The target was aminopyrimidine aminohydrolase from Pseudomonadota: MTTRSDWNAWAASRESARITDWLREISEPDWSATVNHPLFDALAEGRLVGGDFAAYMVQDYGFVDPFTALIGHAIGHAPSMADRVVLGQFMGMLTSDENSTFQRTFDAFEVPASLREAPDYLPQTLAFRELLHDTGQGGDYAEILTVLVVTEWVYLEWALRVTRVDGLHPLMGEWIDLHDNPAFQEFVAWLRQRLDEEAAALDDTAFARMAERFRDTVAKERAFHDAVQPR

The starting binder was a nanobody, numbered here sequentially rather than by an antibody scheme: QVQLVESGGGLVQAGGSLRLSCTASGRTSSLNYVAWFRQAPGKEREFLATVEWDDGSTYYMDSVKGRFTISRDKGKNTVYLQMDSLKPEDTAVYYCTAAKFRFSAEYYWGQGTQVTVSS

The predicted pose of the binder on its target:
């Protein structure tokens, strides 16, 4: 049984089958555990208090540099200018609005300069940083899209799911706003459709590698959020 | 100040067609991102199609590709969504949105227009 044959069998019993829906399903229960993670409910309900939100954001900021580099690799390896337009516009948001949200959060919660410059990354943070770096260095567009689909789709789904309390801290609200807005919805929809298209053209070895990377990225998302969750 | 007004919604039988219009007024000169979304009752808002105002480039979700066509008329400050081969599943409120570019801080939304596709 090949990974391709597993996909074909799954798709055959369905009227409208997408490779990214299958990739999500084979990543259960880690997928649902991440999207439904209680950290995100605590965020939206204002229960991430004291330094807990700041601690989460310090760890998550550890992904921004390697993730930004990964987007640069995606732009460089994209098959068309059409793909580069979308990815380039997303890069603009990462390096402006999103980066600004982190910096203003660090200021508002008085994160020391030493932690901003040299954070004490958790093992799970380091593992995810390594995944981002290695995927970019591999230079394979389908592999890069695979990681992007996981990271952005998981964030879209939890952000759409949560319900904010009245009077939520503006920066906590802004973090949710970055991930539930129309442009981000379009971007995730575009990423999924582009991966569906690229995956259909992969040979069986590359298809199996893509599926393994998707599952590994989901598992690392879960492991990160489990590790950063306040006790 | 920008206003978007959708029109052209209504009741249509399955297999039929409708053409939605979204007309912009006000300070529209810098808006380059234009898109159509829809929202069925009890469901999340769904992106359908976009057009780049300046060069006319389009992008469609597979669920509507081949059935829906987005276009623009610069002279009328209007974006259209031609919807053919309509299905009951297409029943929703349809919204147009516009912004300076993707990921802009400020989006303008129309009021929405109801499309109902009967079997």
């Amino acid at each position: 049984m090949t990974t391709r044959s597993d996909w074909n069998a799954w798709a055959a019993s369905r009227e409208s089958a997408r490779i990214t829906d299958w990739l999500r399903e084979i990543s259960e229960p880690d997928w649902s555990a991440t999207v439904n993670h209680p950290l995100f409910d605590a965020l939206a309900e204002g229960r991430l208090v004291g330094g807990d939100f700041a601690a989460y954001m310090v760890q998550d900021y550890g992904f921004v540099d390697p993730f930004t580099a990964l987007i640069g690799h995606a732009i460089g390896h994209a098959p068309s200018m059409a793909d580069r337009v979308v990815l380039g516009q997303f890069m603009g948001m990462l390096t402006s609005d999103e980066n600004s949200t982190f910096q203003r959060t660090f200021d508002a919660f008085e994160v020391p300069a030493s932690l901003r410059e040299a954070p004490d990354y958790l093992p799970q943070t380091l593992a995810f940083r390594e995944l981002l770096h290695d995927t970019g260095q591999g230079g394979d567009y389908a592999e890069i899209l695979t990681v992007l689909v996981v990271t952005e789709w998981v964030y879209l789904e939890w952000a759409l799911r949560v319900t904010r309390v009245d009077g939520l801290h503006p920066l906590m609200g802004e973090w949710i706003d970055l991930h539930d807005n129309p442009a981000f919805q379009e971007f995730v929809a575009w990423l999924r459709q582009r991966l569906d298209e690229e995956a259909a053209a992969l040979d069986d070895t590359a298809f199996a590698r893509m599926a393994e990377r998707f599952r590994d990225t989901v598992a690392k998302e879960r492991a990160f959020h489990d590790a950063v969750q306040p006790r | 100040q920008v206003q978007l007004v959708e029109s052209g919604g209504g009741l249509v039988q399955a297999g039929g067609s409708l053409r939605l219009s979204c007309t912009a007024s006000g300070r529209t000169s810098s808006l380059n991102y234009v898109a159509w979304f829809r929202q069925a009752p009890g469901k999340e808002r769904e992106f359908l199609a976009t057009v780049e105002w300046d060069d006319g480039s389009t992008y469609y979700m597979d669920s509507v590709k081949g059935r829906f066509t987005i276009s623009r008329d610069k002279g009328k400050n209007t974006v259209y969504l031609q919807m053919d081969s309509l299905k009951p599943e297409d029943t929703a409120v349809y919204y147009c949105t516009a912004a300076k570019f993707r990921f802009s801080a400020e989006y303008y939304w129309g009021q929405g227009t109801q499309v109902t596709v009967s079997s």

All structures and effects on binding below came from a prediction model and are informed guesses, not measurements.

The first step tried Y59H in the binder's CDR2; binding to the target held about steady, per the model. Tyr59 had rested against the target's Trp190 and hydrogen-bonded to its Gln193. Histidine kept the tryptophan contact but lost the hydrogen bond, which suggested that the bond was dispensable as long as a flat ring still met Trp190. The starting design remained the running best.

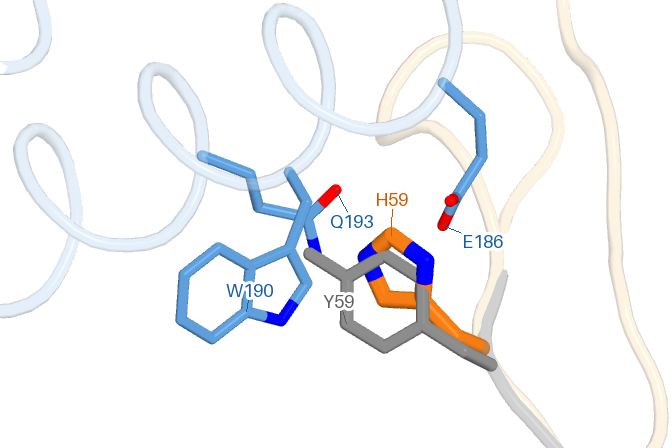
Y59H near the target's Glu186, Trp190 and Gln193, with the old side chain in gray, the new one in orange and target residues in blue. Throughout, dashed lines are the polar contacts of just the one model drawn; only those that persist from model to model count as bonds in the text.

The read on R102S, in CDR3, was a probable large loss in affinity. Arg102 had lain against the target's Gln89 and Glu186, forming a hydrogen bond with the first and a salt bridge with the second. With serine, the model could not place the binder reliably. A short, neutral side chain presumably offered neither the reach nor the charge to link those residues, and Arg102 stayed.

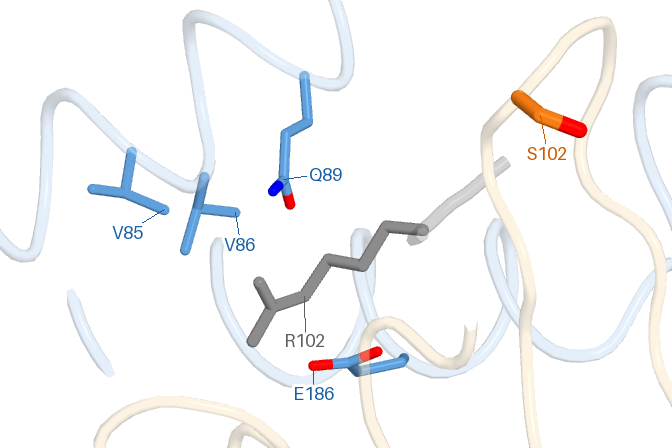
R102S, laid onto the earlier design's pose, with the target's Val85, Val86, Gln89 and Glu186.

Carrying Y107A, also in CDR3, the binder formed a predicted interaction far weaker than that of the running best. Tyr107 had sat against the target's Ala183, and without it no dependable binding pose emerged. Because the target offers only a methyl group there, the binder probably had to supply the bulk that closed the gap. The substitution was dropped.

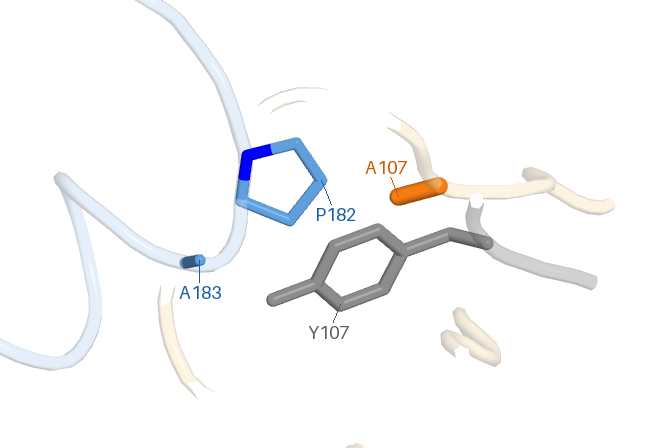
Y107A beside the target's Pro182 and Ala183.

Within the binder's CDR2, W53V increased the predicted affinity. Neither tryptophan nor valine made a consistent contact with the target, so local contacts did not explain the gain. Elsewhere, the framework's Arg45 picked up a backbone hydrogen bond with the target's Gln185, and Phe47 settled against the target's Ala189. Removing the large ring may have let the nanobody seat a little differently. This design became the running best.

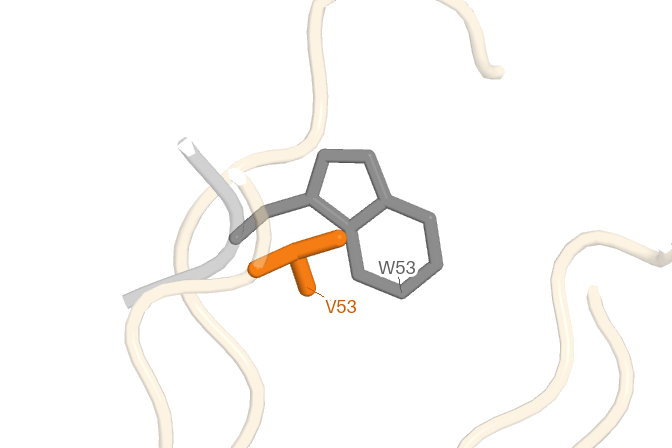
W53V, with no target residue close enough to be drawn.

With Y107N, the interface was likely far worse than that of the running best. Tyr107 by then covered the target's Pro182 as well as Ala183, whereas asparagine only grazed Pro182. The binder's Arg102 also stopped packing against the target's Glu186. Like the alanine result, this pointed to a need for a broad side chain over these nonpolar residues; aromatic rings often stack well on proline. Tyr107 was retained.

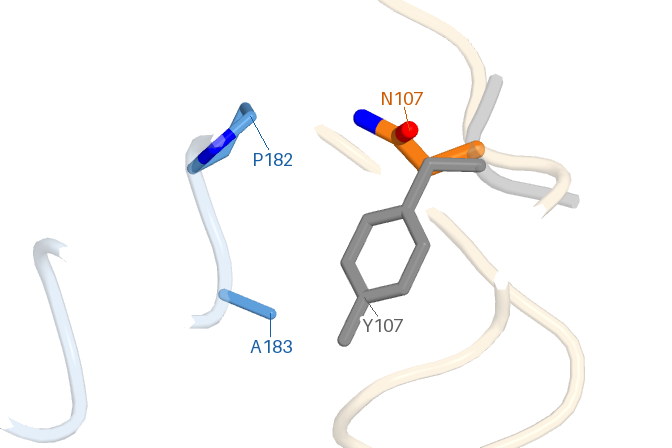
Y107N beside the target's Pro182 and Ala183.

Probably, R102Y left the binder holding the target much less tightly. In the running best, Arg102 touched the target's Val86 in addition to its bonds with Gln89 and Glu186. The tyrosine variant had no trustworthy pose. Since a large neutral residue fared as poorly as a small one, the position seemed to depend on arginine's positive charge and flexible reach more than on volume. The running best was unchanged.

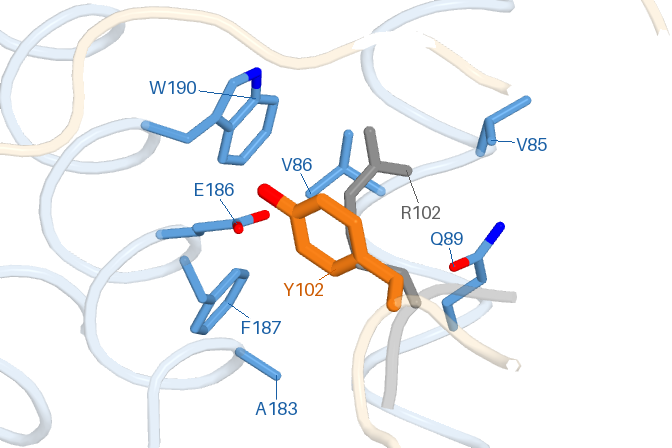
R102Y with the target's Val85, Val86, Gln89, Ala183, Glu186, Phe187 and Trp190.

The next step tried F103L in CDR3; binding dropped sharply, per the model. Phe103 had nestled among the target's Gln89, Phe90, Met93, Ala183 and Phe187, a mostly hydrophobic site formed by two helical stretches. With leucine, the complex could no longer be modelled with confidence. Hydrophobicity alone was apparently insufficient, perhaps because only a ring filled the site and paired well with its phenylalanines. Phe103 stayed.

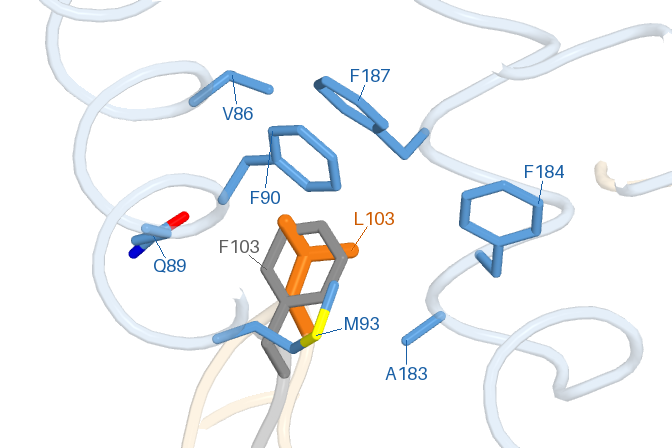
F103L among the target's Val86, Gln89, Phe90, Met93, Ala183, Phe184 and Phe187.

For Y59L, the read was a probable loss in affinity. Leucine still met the target's Trp190 but made no hydrogen bond to Gln193, and the binder's Arg102 lost its packing against the target's Gln89. Histidine had given up the same hydrogen bond at no apparent cost, so the likelier cause was the exchange of a flat ring for a branched aliphatic group. Tyr59 was kept.

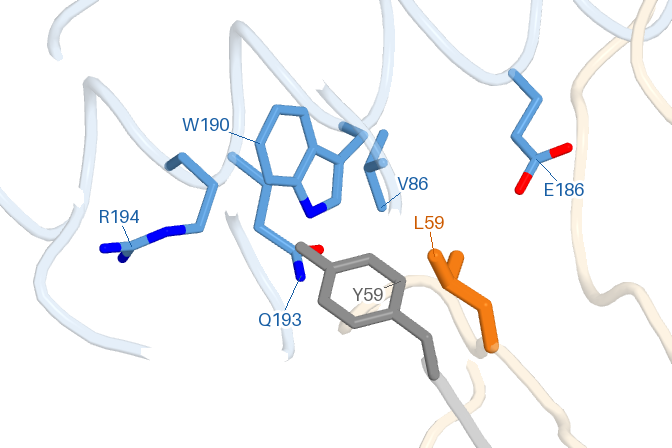
Y59L with the target's Val86, Glu186, Trp190, Gln193 and Arg194.

Carrying Y33N/R102H/Y107I, the binder was expected to interact far more weakly than the running best did, and its placement on the target became uncertain. Tyr33, in CDR1, had packed against and hydrogen-bonded to the target's Glu186, so this step replaced both that partner and the salt-bridging Arg102, along with the ring over Pro182 and Ala183. Histidine is shorter than arginine and usually neutral, making it an unlikely stand-in. The loss could not be pinned on any one substitution, and none was carried forward.

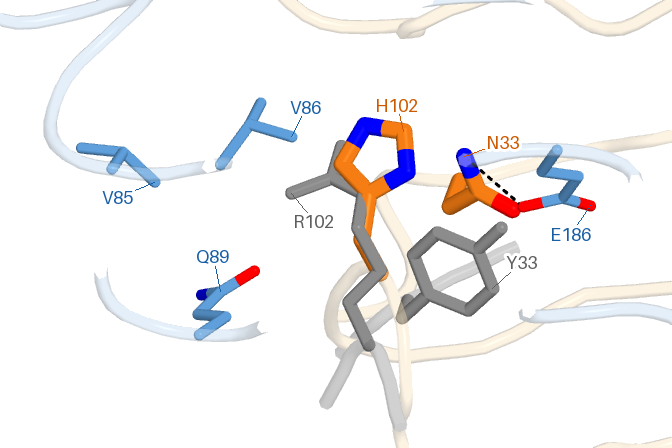
The R102H and Y33N substitutions with the target's Val85, Val86, Gln89 and Glu186.

Within CDR2, E52L/D55Y/S57L increased the binder's computed affinity. Glu52 had brushed the target's Gln89, and Leu52 brushed Val85 instead. Position 55 had no stable contact before or after. Ser57 had also lacked one, but Leu57 reached the target's Ala82. The gain came despite the loss of the backbone hydrogen bond between the binder's Arg45 and the target's Gln185. Greasier side chains plausibly suited the nonpolar patch at Ala82 and Val85, although the substitutions were not tested separately. All three entered the running best.

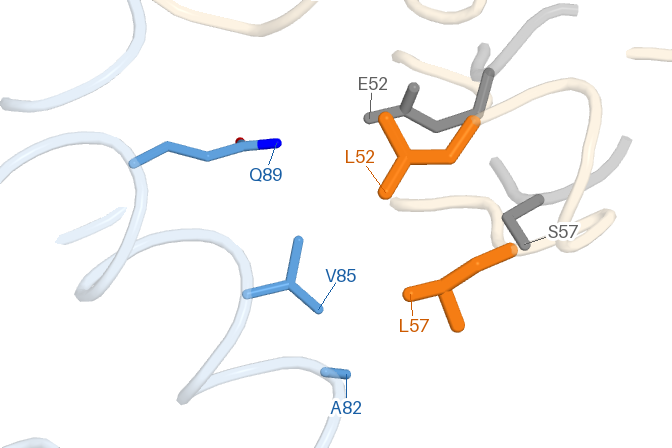
The E52L and S57L substitutions with the target's Ala82, Val85 and Gln89.

With L57Q/Y59G/F103I, the interface was likely much worse than that of the running best, and the model settled on no reliable pose. The step put a polar amide where Leu57 had met the target's Ala82, removed the side chain that had engaged Trp190 and Gln193, and took the ring out of the site at Phe90 and Phe187. Given the F103L result, the last change might have been enough alone, but the effects could not be separated. The set was discarded.

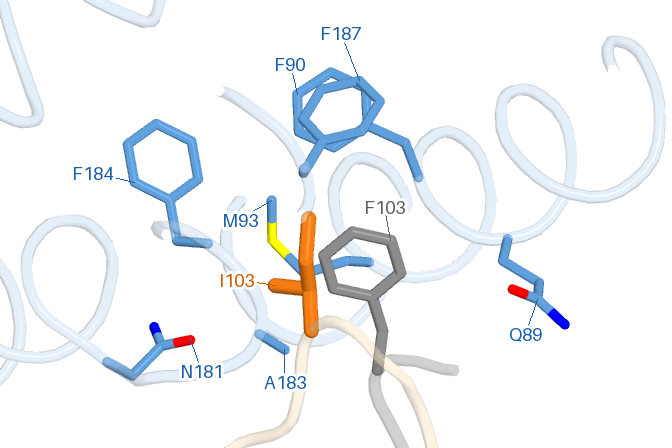
The F103I substitution among the target's Gln89, Phe90, Met93, Asn181, Ala183, Phe184 and Phe187.

By the prediction, L57F left the binder gripping the target much more tightly. Leucine had touched the target's Ala82, while phenylalanine lay against Val85, where its wider face presumably covered the nonpolar patch better. Contacts also shifted farther away: the binder's Tyr33 gained packing with Ala183, its Thr97 with Pro182, and its Tyr107 a hydrogen bond to Asn181. Packing was lost between Tyr59 and the target's Gln193 and between Arg102 and the target's Glu186. Part of the benefit may therefore have come from a resettling of the whole interface. This became the running best.

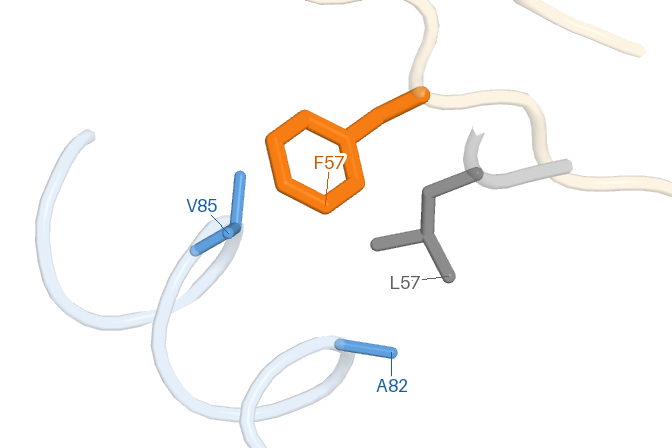
L57F beside the target's Ala82 and Val85.

Another step tried V53S; binding stayed about level, per the model. Like valine, serine made no lasting contact with the target. Once the tryptophan was gone, this CDR2 position seemed indifferent to whether its smaller occupant was polar or nonpolar. The running best kept Val53.

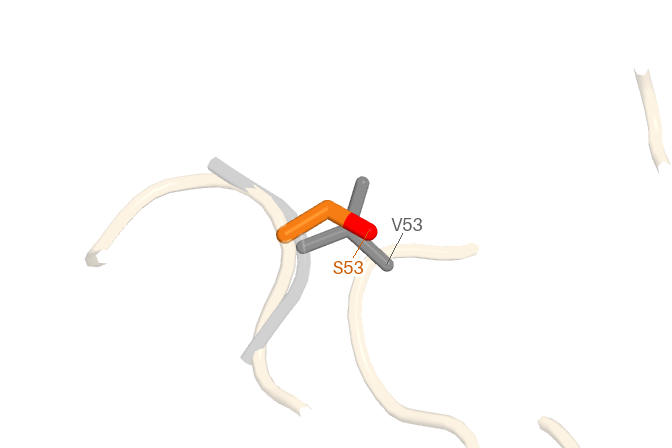
V53S, with no target residue near enough to be shown.

The read on F103V was a probable steep loss in affinity. Valine retained the contact with the target's Met93 but lost Gln89, Phe90, Ala183 and Phe187, and the binder's Tyr33 no longer packed against the target's Glu186. The short side chain appeared to leave most of the site empty, supporting the idea that Phe103 anchored CDR3. The substitution was not adopted.

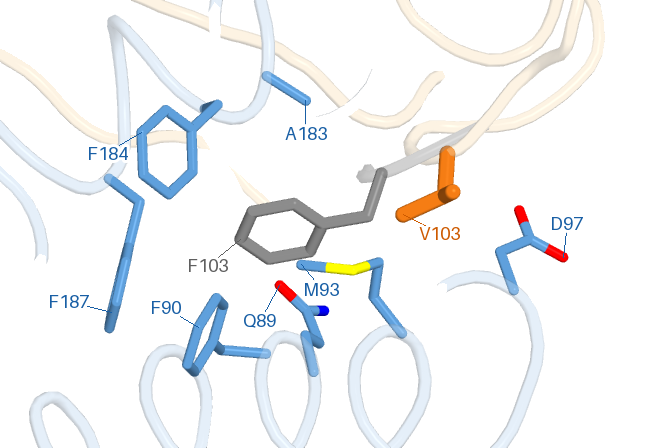
F103V among the target's Gln89, Phe90, Met93, Asp97, Ala183, Phe184 and Phe187.

Carrying V53S/Y55D/F101R/A105S, the binder formed a modelled interaction stronger than that of the running best. The CDR2 positions 53 and 55 remained without steady contacts. In CDR3, Phe101 had not engaged the target, but Arg101 formed a salt bridge with the target's Asp97. Ala105 had skimmed that aspartate, and Ser105 made no regular contact. The new charge pair was the most plausible source of the gain, especially as V53S alone had changed little, but F101R was never isolated. All four substitutions were carried forward.

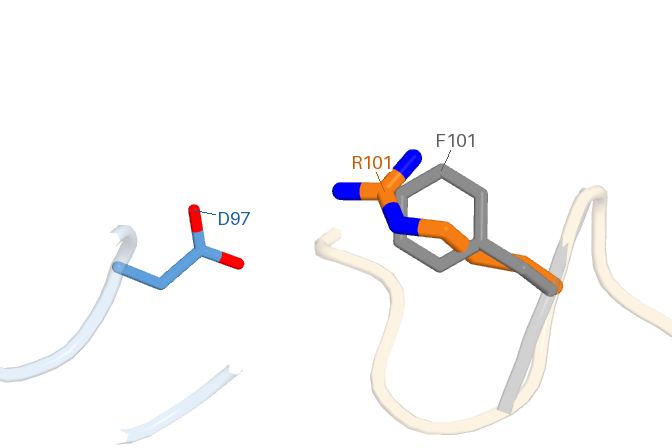
The F101R substitution with the target's Asp97.

That design was the best overall, with a confidently modelled interface and predicted binding far stronger than at the start. It differed from the starting nanobody by E52L/W53S/S57F/F101R/A105S, position 55 having returned to aspartate.

Final sequence: QVQLVESGGGLVQAGGSLRLSCTASGRTSSLNYVAWFRQAPGKEREFLATVLSDDGFTYYMDSVKGRFTISRDKGKNTVYLQMDSLKPEDTAVYYCTAAKRRFSSEYYWGQGTQVTVSS

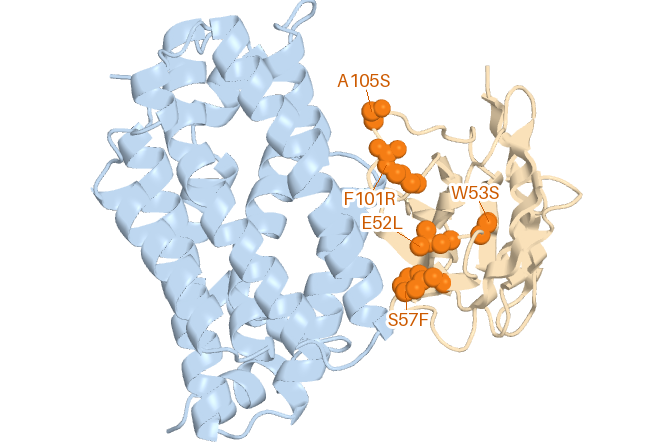
The final complex, with the target in pale blue, the binder in pale orange and the side chains that differ from the start as orange spheres.

Overall, the predictions favored a binder that covered this target's nonpolar helical surfaces with rings and met Glu186 and Asp97 with arginines. The core was the binder's Phe103 in the site lined by Phe90, Met93 and Phe187, its Arg102 linking Gln89 to Glu186, and its Tyr107 over Pro182 and Ala183. In CDR2, they favored phenylalanine at 57 against the target's Ala82, Val85 and Val86, and a ring at 59 against Trp190, either tyrosine or histidine. Arg101 opposite the target's Asp97 looked useful, though the evidence came only from a combined step.

Around that core, the binder's Tyr33 hydrogen-bonded to Glu186, and framework residues including Phe37, Phe47, Tyr60, Met61, Asp62 and Trp109 lined the target from Pro182 to Gln193, none of them tested alone. Position 53 did better with a small residue than with tryptophan. The changes to avoid, according to the predictions, were neutral residues at 102, aliphatic residues at 103 or 59, and small side chains at 107.